# Reshaping an antibody against KhpA

The target is the RNA-binding protein KhpA from an Armatimonadota bacterium.

Target sequence: MGYGEFVEYCVKGLVANPEAVDIEVIEEGDAYVVRIKTDPEDVGKVIGKNGRLITAIRSIVSAAAEKKGEKAFVKVLTDSDE

Starting antibody Fv, numbered sequentially along each chain: VH: QVQLQESGPGLVKPSETLSLTCTVSGGSISDRNYMWGWIRQPPGKGLEWIGSIFYSGSTYYNPSLKSRVTISVDTSKNQFSLKMNSMTAADTAVYYCARESRTIKNGPGDKYGWYFAYWGQGTLVTVSS VL: QSALTQPPSVSGAPGQRVAISCTGSSANDLSGILVHWYQQLPRTAPKLLIYGDNKRPSGVPDRFSGSQSGTSASLVITGLQPEDEADYFCQSDDSDGKVLVFGTGTKVTVL

Computed backbone of the complex, before any changes:
């Protein structure tokens, strides 16, 4: 099971609109980056209270990466910024 | 760019329902990236958030007002509205509508929040006999 | 439910530095939440001044800055000017992002 498949499974379970979930895994330098895109209304549901949900996802991905001798990071994407 | 304009009665009798509308121009009420909010300010006092709505209809209300507040969207007119039942003199305030943006600060645990980037000019609502 | 606490007033002479604190209650820790700041000039709507703890929207002078540490946030005005005489509000959401909360407000007086 890859990082993208794991993160997608988790995120689809947290959001109101699972059909809008799009997970992309890219390589940056010597690491993988799992990029999470959701319905804009669901972003807070992935992050969770005090960031607890996204932190849990990152911890598992990081542990799985360490077991493989890899580096992996998780990023929640957003379209809006002031 | 985006502009918001409150409209509705300036005077409401005690026990009656306040009905206000916010007209959005220079942007679309249907943009799912934003929430649309109502805030009030009694004369000489601080700001109180009333509630916010996504285009989808998902709403969040100040718990202290929730029992008498309804916020809704009318996409055909590019508007959102506030209804507040059972008005009293304590509800006399300037009422503002606003567009809310979200921001994320990534880190070990992400920080996430909503803020009021664009405000209407406000409309005074007086509750009096 | 708890409001964010701010000092009721601060004052300073032109050119001086003033700071405004914004403190959560013991039940509402700010360490996981972003804080935003608004300026309200007399008889006007509030205007966004700082968002995301420390970001300035276009058009806001760099003499305004924000920071957050632990359970509190701070707005700093350096080089205080007469036009800075206004009310200032902090704002956050509860840790769930479902309830938005304003601070109690601070009047800045320029002496």
């Amino acid at each position: 099971m890859g990082y993208g498949e794991f993160v997608e499974y988790c995120v689809k379970g947290l959001v109101a609109n699972p059909e809008a979930v799009d997970i992309e895994v890219i390589e940056e330098g010597d690491a993988y980056v799992v990029r999470i895109k959701t319905d804009p209304e669901d972003v807070g549901k992935v992050i969770g209270k005090n960031g607890r949900l996204i932190t849990a996802i990152r911890s598992i991905v990081s542990a799985a990466a360490e077991k493989k001798g890899e580096k992996a990071f998780v990023k929640v994407l957003t379209d809006s910024d002031e | 760019q985006v502009q918001l304009q409150e409209s509705g009665p300036g005077l409401v009798k005690p026990s009656e329902t306040l009905s206000l509308t916010c007209t959005v121009s220079g942007g679309s009420i249907s943009d799912r990236n934003y929430m649309w909010g109502w805030i009030r300010q009694p004369p000489g006092k601080g700001l109180e958030w009333i509630g916010s709505i996504f285009y989808s209809g998902s709403t969040y209300y100040n718990p202290s007002l929730k029992s008498r507040v309804t916020i809704s969207v009318d996409t055909s007119k590019n508007q959102f509205s506030l209804k507040m039942n059972s008005m009293t003199a304590a509800d006399t305030a300037v009422y503002y509508c606003a567009r809310e943006s979200r921001t994320i600060k990534n880190g070990p645990g992400d920080k996430y929040g909503w803020y009021f980037a664009y405000w209407g000019q406000g409309t005074l609502v007086t509750v009096s006999s | 439910q708890s409001a964010l606490t701010q000092p009721p007033s601060v004052s300073g002479a032109p050119g001086q530095r003033v700071a405004i604190s914004c403190t959560g209650s013991s039940a509402n820790d700010l360490s996981g939440i972003l804080v935003h700041w608004y300026q309200q000039l007399p008889r006007t709507a509030p205007k966004l001044l700082i968002y995301g703890d420390n970001k300035r929207p276009s058009g806001v002078p760099d003499r305004f800055s924000g920071s957050q540490s632990g359970t509190s946030a701070s707005l700093v005005i350096t080089g205080l000017q007469p036009e800075d005489e206004a009310d200032y509000f902090c704002q956050s959401d509860d840790s769930d992002g479902k309830v938005l909360v304003f601070g109690t407000g601070t009047k800045v007086t320029v002496l």

All structures and binding effects described here are predicted by computation, and none has been measured.

## Mutant 1

Heavy Y112T + Y115K with light G32L + D96N is expected to leave binding about the same. In CDR-H3, the smaller T112 keeps target I47 but gives up V43 and G44, while K115 only grazes target E82. Light L32 settles against target N50, but N96 leaves K49. The gain may offset the losses, and the starting antibody remains the working design.

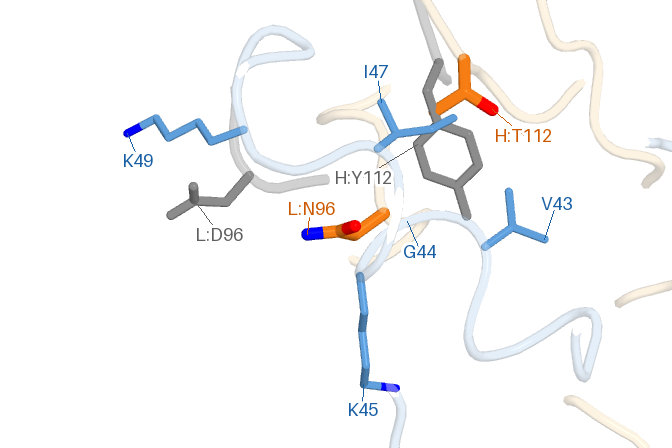
Heavy Y112T and light D96N near target V43, G44, I47 and K49, with old side chains in gray, new ones in orange and target residues in blue. Here and below, any dashes link polar atoms that lie close in one sampled model; the text counts only contacts that most of the models share.

## Mutant 2

Heavy S58T + R102Y + Y112L is expected to help a great deal. In CDR-H2, T58 gains a hydrogen bond to target E41. In CDR-H3, Y102 trades arginine's hydrogen bonds for broader packing across target P40, V43, T78 and S80, plus a backbone hydrogen bond to S80. L112 narrows its packing to target V43.

An aromatic ring plausibly suits the nonpolar proline and valine surface, though no single change can take the credit. All three enter the working design.

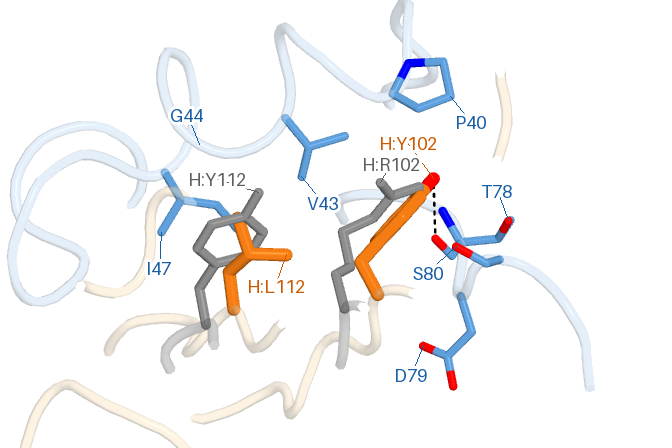
Heavy R102Y + Y112L with target P40, V43, I47, T78 and S80.

## Mutant 3

Heavy N33M + Y115W with light Y51I is expected to hurt. In CDR-H1, M33 rests against target D79, where N33 had a backbone hydrogen bond to S80, and heavy Y102 stops packing against S80 too. Neither heavy W115 nor the light framework residue I51 holds a lasting contact. A looser hold around target S80 may be the cost, and the changes are dropped.

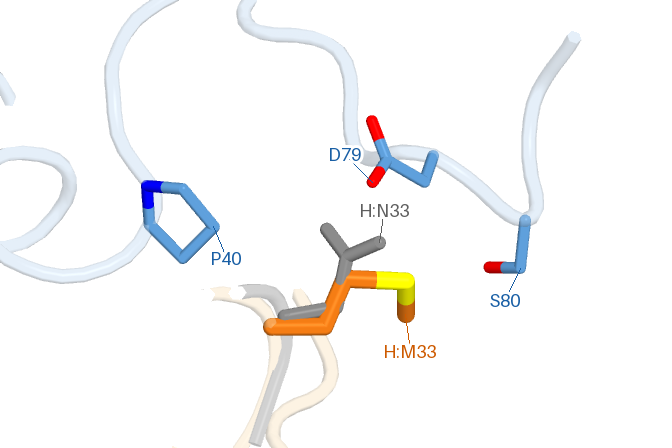
Heavy N33M beside target P40, D79 and S80.

## Mutant 4

Combining heavy D110S with light G32D is expected to make little difference. Serine replaces the salt bridge to target R58 with a hydrogen bond, keeping I47 but losing I54. Meanwhile heavy N106 picks up target R58, K75 and the V76 backbone, and light D32 meets target N50. The salt bridge appears replaceable when other contacts fill in. The working design stays as it is.

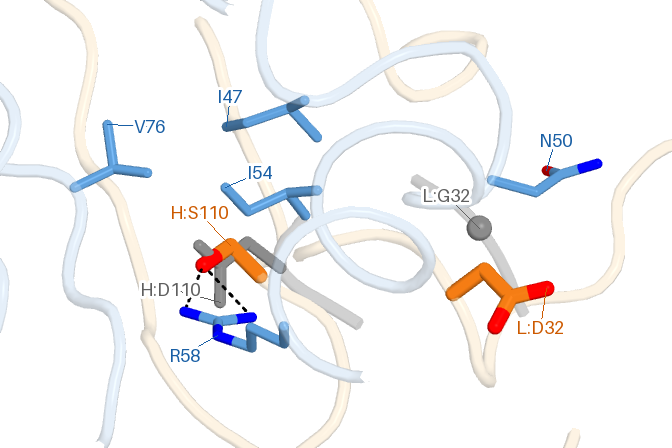
Heavy D110S and light G32D among target I47, N50, I54 and R58.

## Mutant 5

Heavy Y34D + I104D is expected to hurt badly. In the working design, heavy Y34 leans on target S80, and I104 sits in a largely nonpolar patch of target V43, I47, V76 and T78. The mutant cannot be placed reliably on the target, so its contacts are unknown. Burying a charge in that patch would probably be costly, although Y34D may contribute. Neither change is kept.

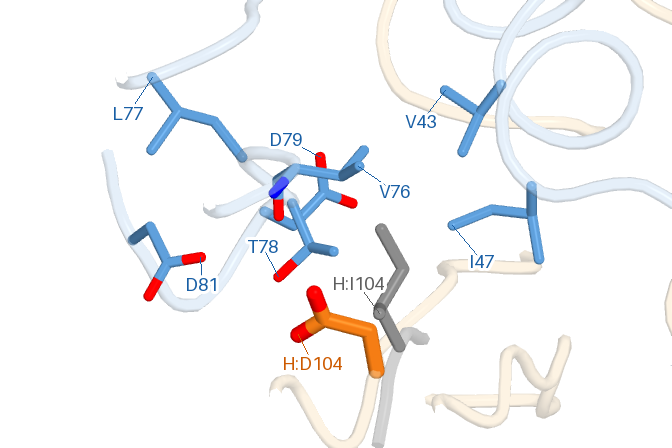
Heavy I104D with target V43, I47, V76 and T78.

## Mutant 6

The pair heavy L112I + A117G is expected to hurt. I112 reaches target G44 and I47 as well as V43, while G117 loses most of alanine's contact with target E82. Touching more residues need not mean a better fit: isoleucine's branching or glycine's flexibility could unsettle CDR-H3. The working design keeps L112 and A117.

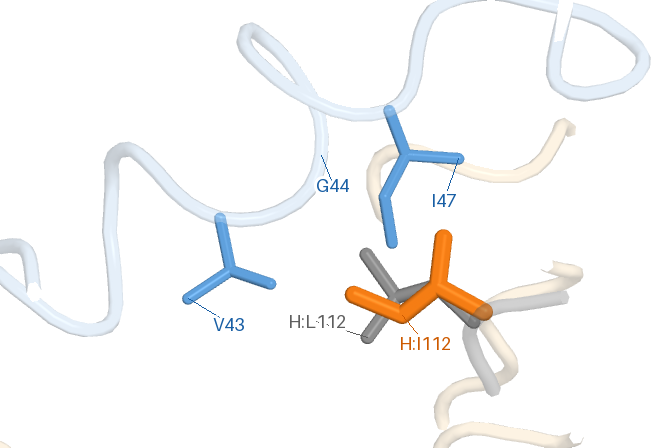
Heavy L112I against target V43, G44 and I47.

## Mutant 7

Heavy R32S + D110A is expected to hurt severely and is set aside. It removes the side chains behind the salt bridges from heavy R32 to target D39 and from heavy D110 to target R58. No dependable bound arrangement emerges. Lost charge pairing is a plausible cause, but this mutant alone cannot say which position matters more.

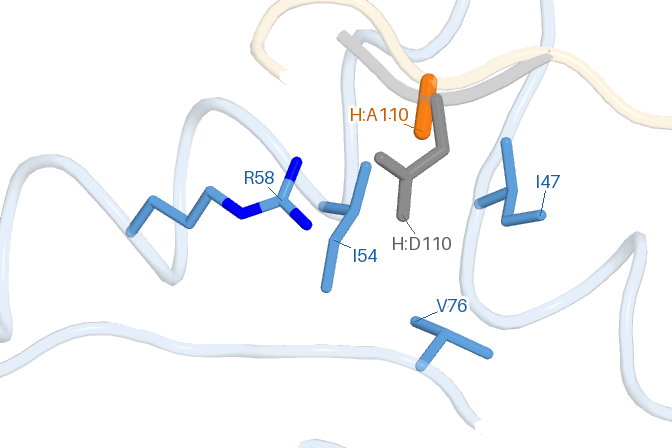
Heavy D110A, overlaid on the working design's pose, near target I47, I54 and R58.

## Mutant 8

Together, heavy Y102R + G109F are expected to hurt greatly. R102 keeps target P40 and hydrogen bonds to T78, but lacks tyrosine's wider packing. F109 lies against target T55, while heavy P108 loses its backbone hydrogen bond to that residue and heavy D110 slips off target I47. Both the missing tyrosine and a shifted loop may matter, and neither change carries forward.

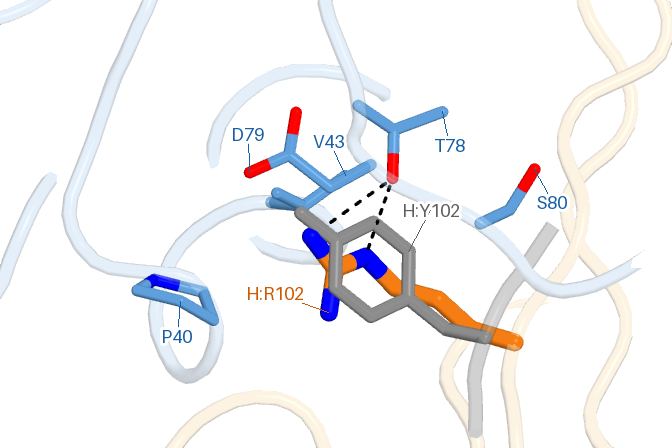
Heavy Y102R beside target P40, V43, T78 and S80.

## Mutant 9

Heavy Y102I + A117P is expected to hurt. Isoleucine holds target V43 and T78 but gives up P40 and S80, and P117 only brushes target E82. New hydrogen bonds from heavy N106 and G107 apparently do not compensate. Being nonpolar may not be enough at heavy 102, though the proline could also strain the loop. Both are discarded.

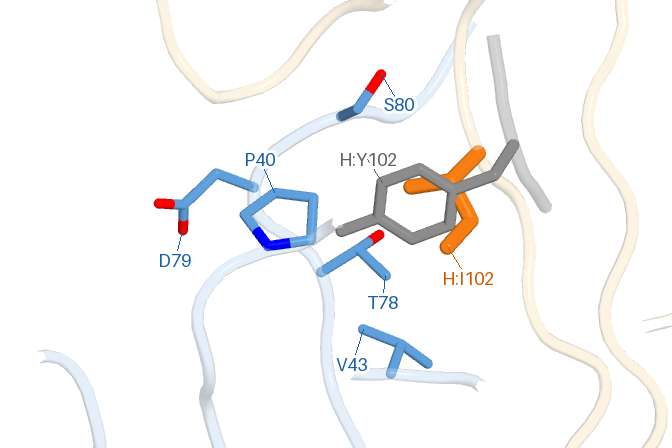
Heavy Y102I with target P40, V43, T78 and S80.

## Mutant 10

Restoring two starting residues through heavy Y102R + L112Y is expected to hurt. Y112 again spreads over target V43, G44 and I47, but R102 packs only against P40, and heavy I104 loses target V76. Since heavy T58 is still present, the comparison supports Y102 and L112 as a pair, and they stay.

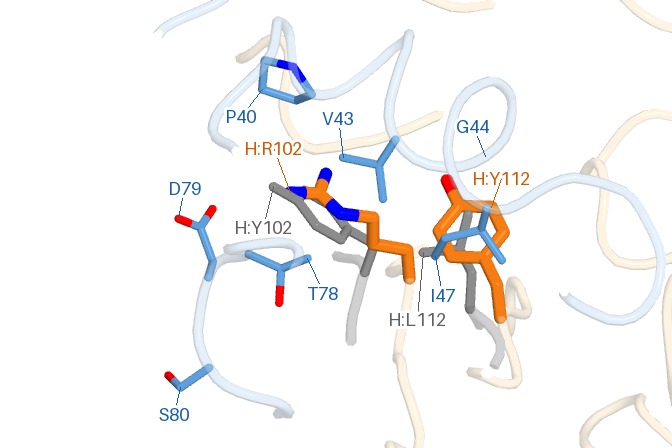
Heavy Y102R + L112Y near target P40, V43, G44, I47 and T78.

## Mutant 11

Heavy Y34F + T103S + I104M is expected to hurt. M104 retains target I47, V76 and T78 but misses V43, while position 103 has no stable contact either way. Heavy F34 and Y102 both come away from target S80. Isoleucine's compact shape or the hydroxyl of heavy Y34 may help seat these loops. The working design is unchanged.

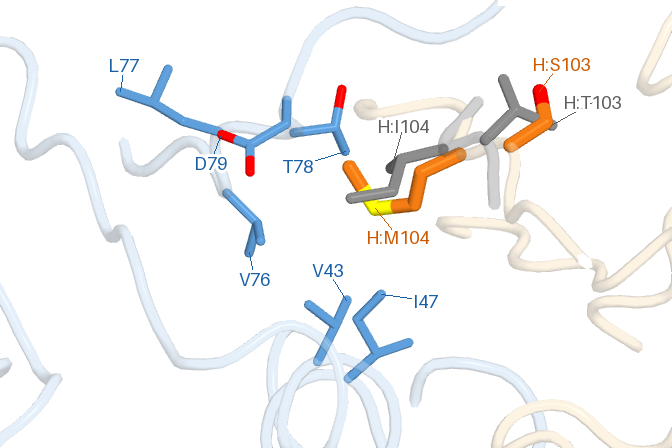
Heavy T103S + I104M with target V43, I47, V76 and T78.

## Mutant 12

The set heavy S101G + G109F + D110E + Y118I is expected to hurt. E110 preserves aspartate's packing and its salt bridge to target R58, F109 meets target T55, and position 101 still just skims target S80. The clearest loss is heavy Y118's hydrogen bond and packing with target E82, which may explain the decline. None of the four is adopted.

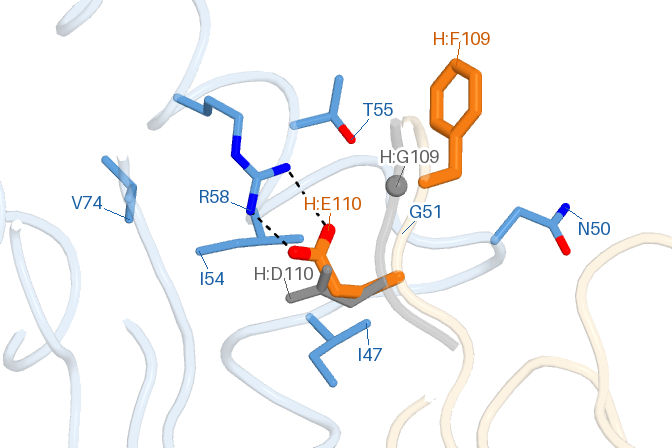
Heavy G109F + D110E among target I47, I54, T55 and R58.

## Mutant 13

Heavy R99S + Y102E + G107T is expected to hurt sharply. E102 keeps target P40 and V43 but loses T78 and S80, and it brings a negative charge near an acidic stretch that probably repels it. Heavy 99 and 107 have little or no target contact before or after, so any effect there may come through loop shape or charge. The changes are left behind.

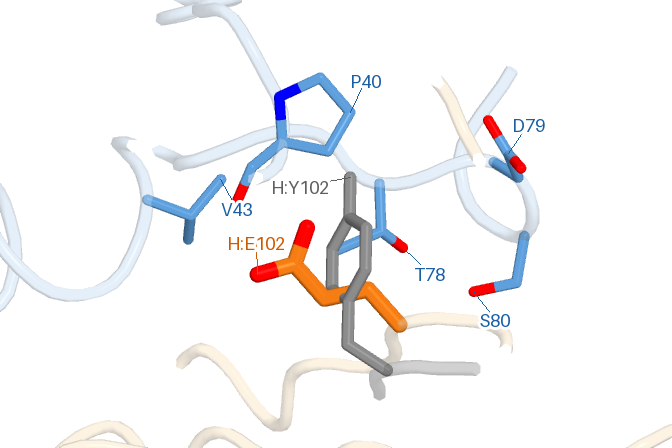
Heavy Y102E beside target P40, V43, T78, D79 and S80.

## Mutant 14

Heavy G109I + D110A is expected to help, and it becomes the working design. Both new side chains touch the target only lightly, and the salt bridge to target R58 disappears. Heavy N106, however, now hydrogen bonds to target R58 and the V76 backbone and rests against K75.

Mutant 4 gains the same contacts without improving, so they are not the whole explanation. D110A also appears in mutant 7, which points suspicion there toward heavy R32S, unless I109 is what makes alanine acceptable.

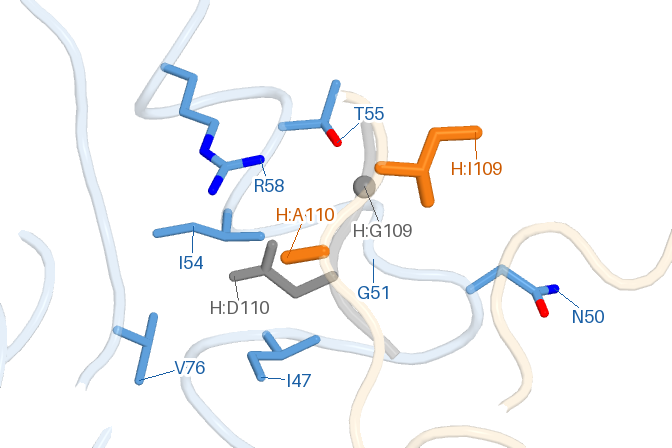
Heavy G109I + D110A near target I47, N50, G51, I54 and R58.

## Mutant 15

Heavy Y102P + I104P with light D94E + D96Y is expected to hurt a great deal. The prolines abandon target P40, V43, I47 and V76, leaving P104 against T78, and they probably distort the CDR-H3 backbone too. Light E94 drifts out of contact. Light Y96 spreads over target G44, G48 and K49, but that does not rescue the mutant, which is dropped.

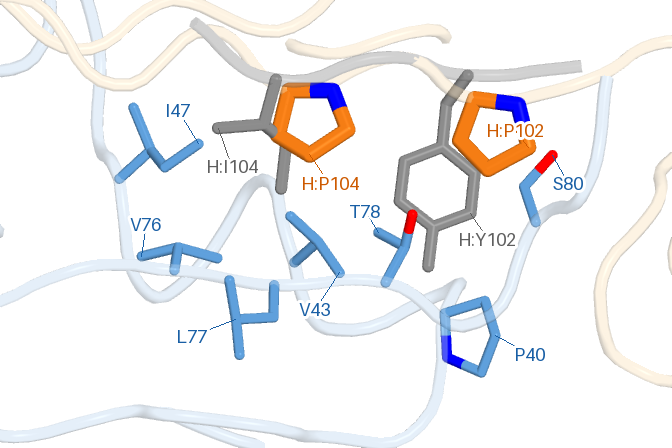
Heavy Y102P + I104P with target P40, V43, I47, V76 and T78.

## Mutant 16

Heavy R32K + S56R with light K98E is expected to help. Where heavy S56 offered a hydrogen bond to target E41, R56 forms salt bridges with both D39 and E41. Heavy K32 gives up the D39 pairing and lies against target P40. Light 98 makes no lasting contact in either form. Placing a positive charge within reach of both acids is the likeliest benefit, and all three changes join the working design.

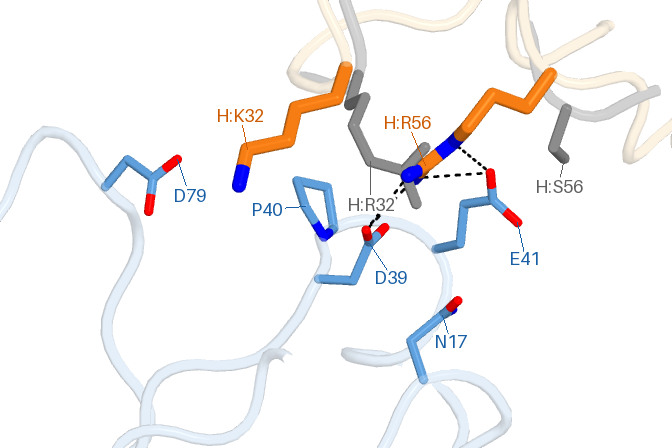
Heavy R32K + S56R beside target D39, P40, E41 and D79.

## Mutant 17

Light G32V + D53N + D93N + D96E is expected to help. V32 turns a glancing touch on target N50 into packing, and the longer E96 adds target G48 to G44 and K49. N53 and N93 have no stable target contact, but removing their negative charges might suit an acidic partner. All four carry forward, even though light D94 loses a salt bridge to target K49 and heavy Y102 leaves target V43.

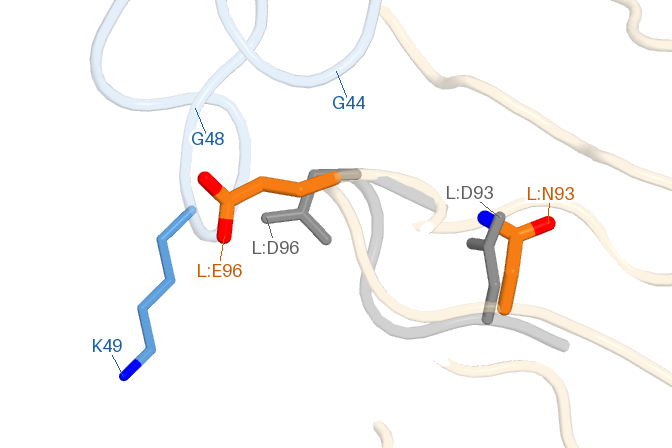
Light D93N + D96E with target G44, G48 and K49.

## Mutant 18

Heavy A110Y with light S95H + E96Q is expected to hurt. Tyrosine extends beyond target I54 to R58 and V74, hydrogen bonding to the V74 backbone, but heavy N106 loses its bond to R58. Light H95 lacks serine's bond to the target N50 backbone, and Q96 retains only target G44. These losses seem to outweigh the ring's added reach, and the changes are not kept.

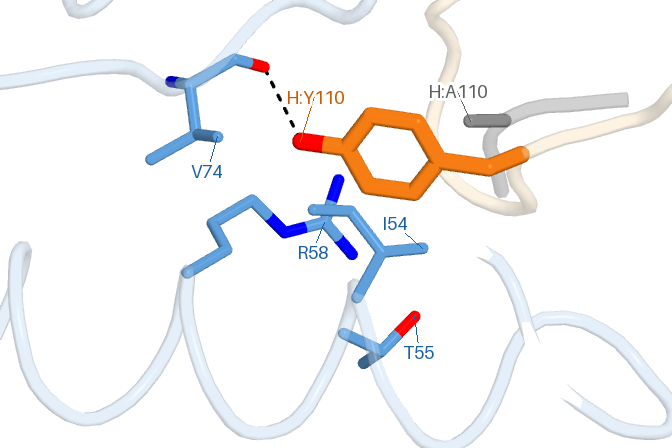
Heavy A110Y among target I54, T55, R58 and V74.

## What the predictions favor against KhpA

The best design overall is mutant 17, predicted to bind far better than the start. It carries heavy R32K + S56R + S58T + R102Y + G109I + D110A + Y112L and light G32V + D53N + D93N + D96E + K98E.

Final sequence: VH: QVQLQESGPGLVKPSETLSLTCTVSGGSISDKNYMWGWIRQPPGKGLEWIGSIFYRGTTYYNPSLKSRVTISVDTSKNQFSLKMNSMTAADTAVYYCARESYTIKNGPIAKLGWYFAYWGQGTLVTVSS VL: QSALTQPPSVSGAPGQRVAISCTGSSANDLSVILVHWYQQLPRTAPKLLIYGNNKRPSGVPDRFSGSQSGTSASLVITGLQPEDEADYFCQSNDSEGEVLVFGTGTKVTVL

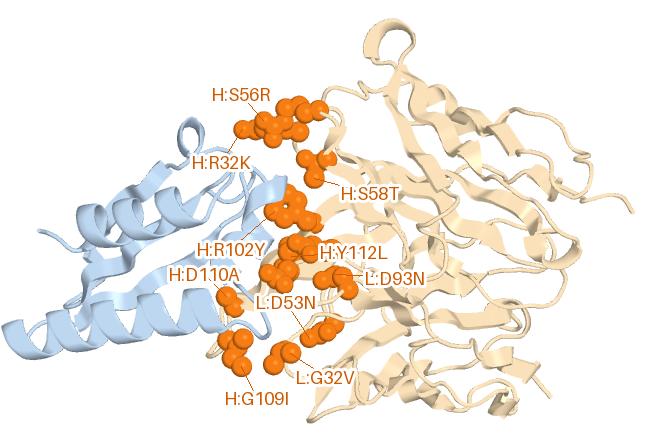
The whole final complex, with the target in pale blue, the antibody in pale orange and side chains that differ from the start as orange spheres.

Because the changes come in groups, preferences at single positions are inferences. At the center, the predictions favor nonpolar packing from CDR-H3: tyrosine at heavy 102 over target P40 and T78, isoleucine at heavy 104 between target helix residue V43 and the strand at V76 and L77, and leucine at heavy 112 against V43.

For the target's acids, they favor positive charges and hydrogen bond donors. In the final design, heavy R56 pairs with target D39 and E41, heavy T58 bonds to E41, and heavy K32 pairs with target D79. Target R58 seems not to need an opposing charge, since heavy N106 and the backbone of G107 and P108 hydrogen bond to it while a small alanine at heavy 110 rests on target I54. On the light chain, a compact nonpolar V32, a small polar S95 and a long acidic E96 cover target G44 and G48 through N50.

The predictions argue against acids or prolines at heavy 102 and 104, against stripping the charge from heavy 32, and against bulky additions that gain contacts at the expense of neighboring hydrogen bonds.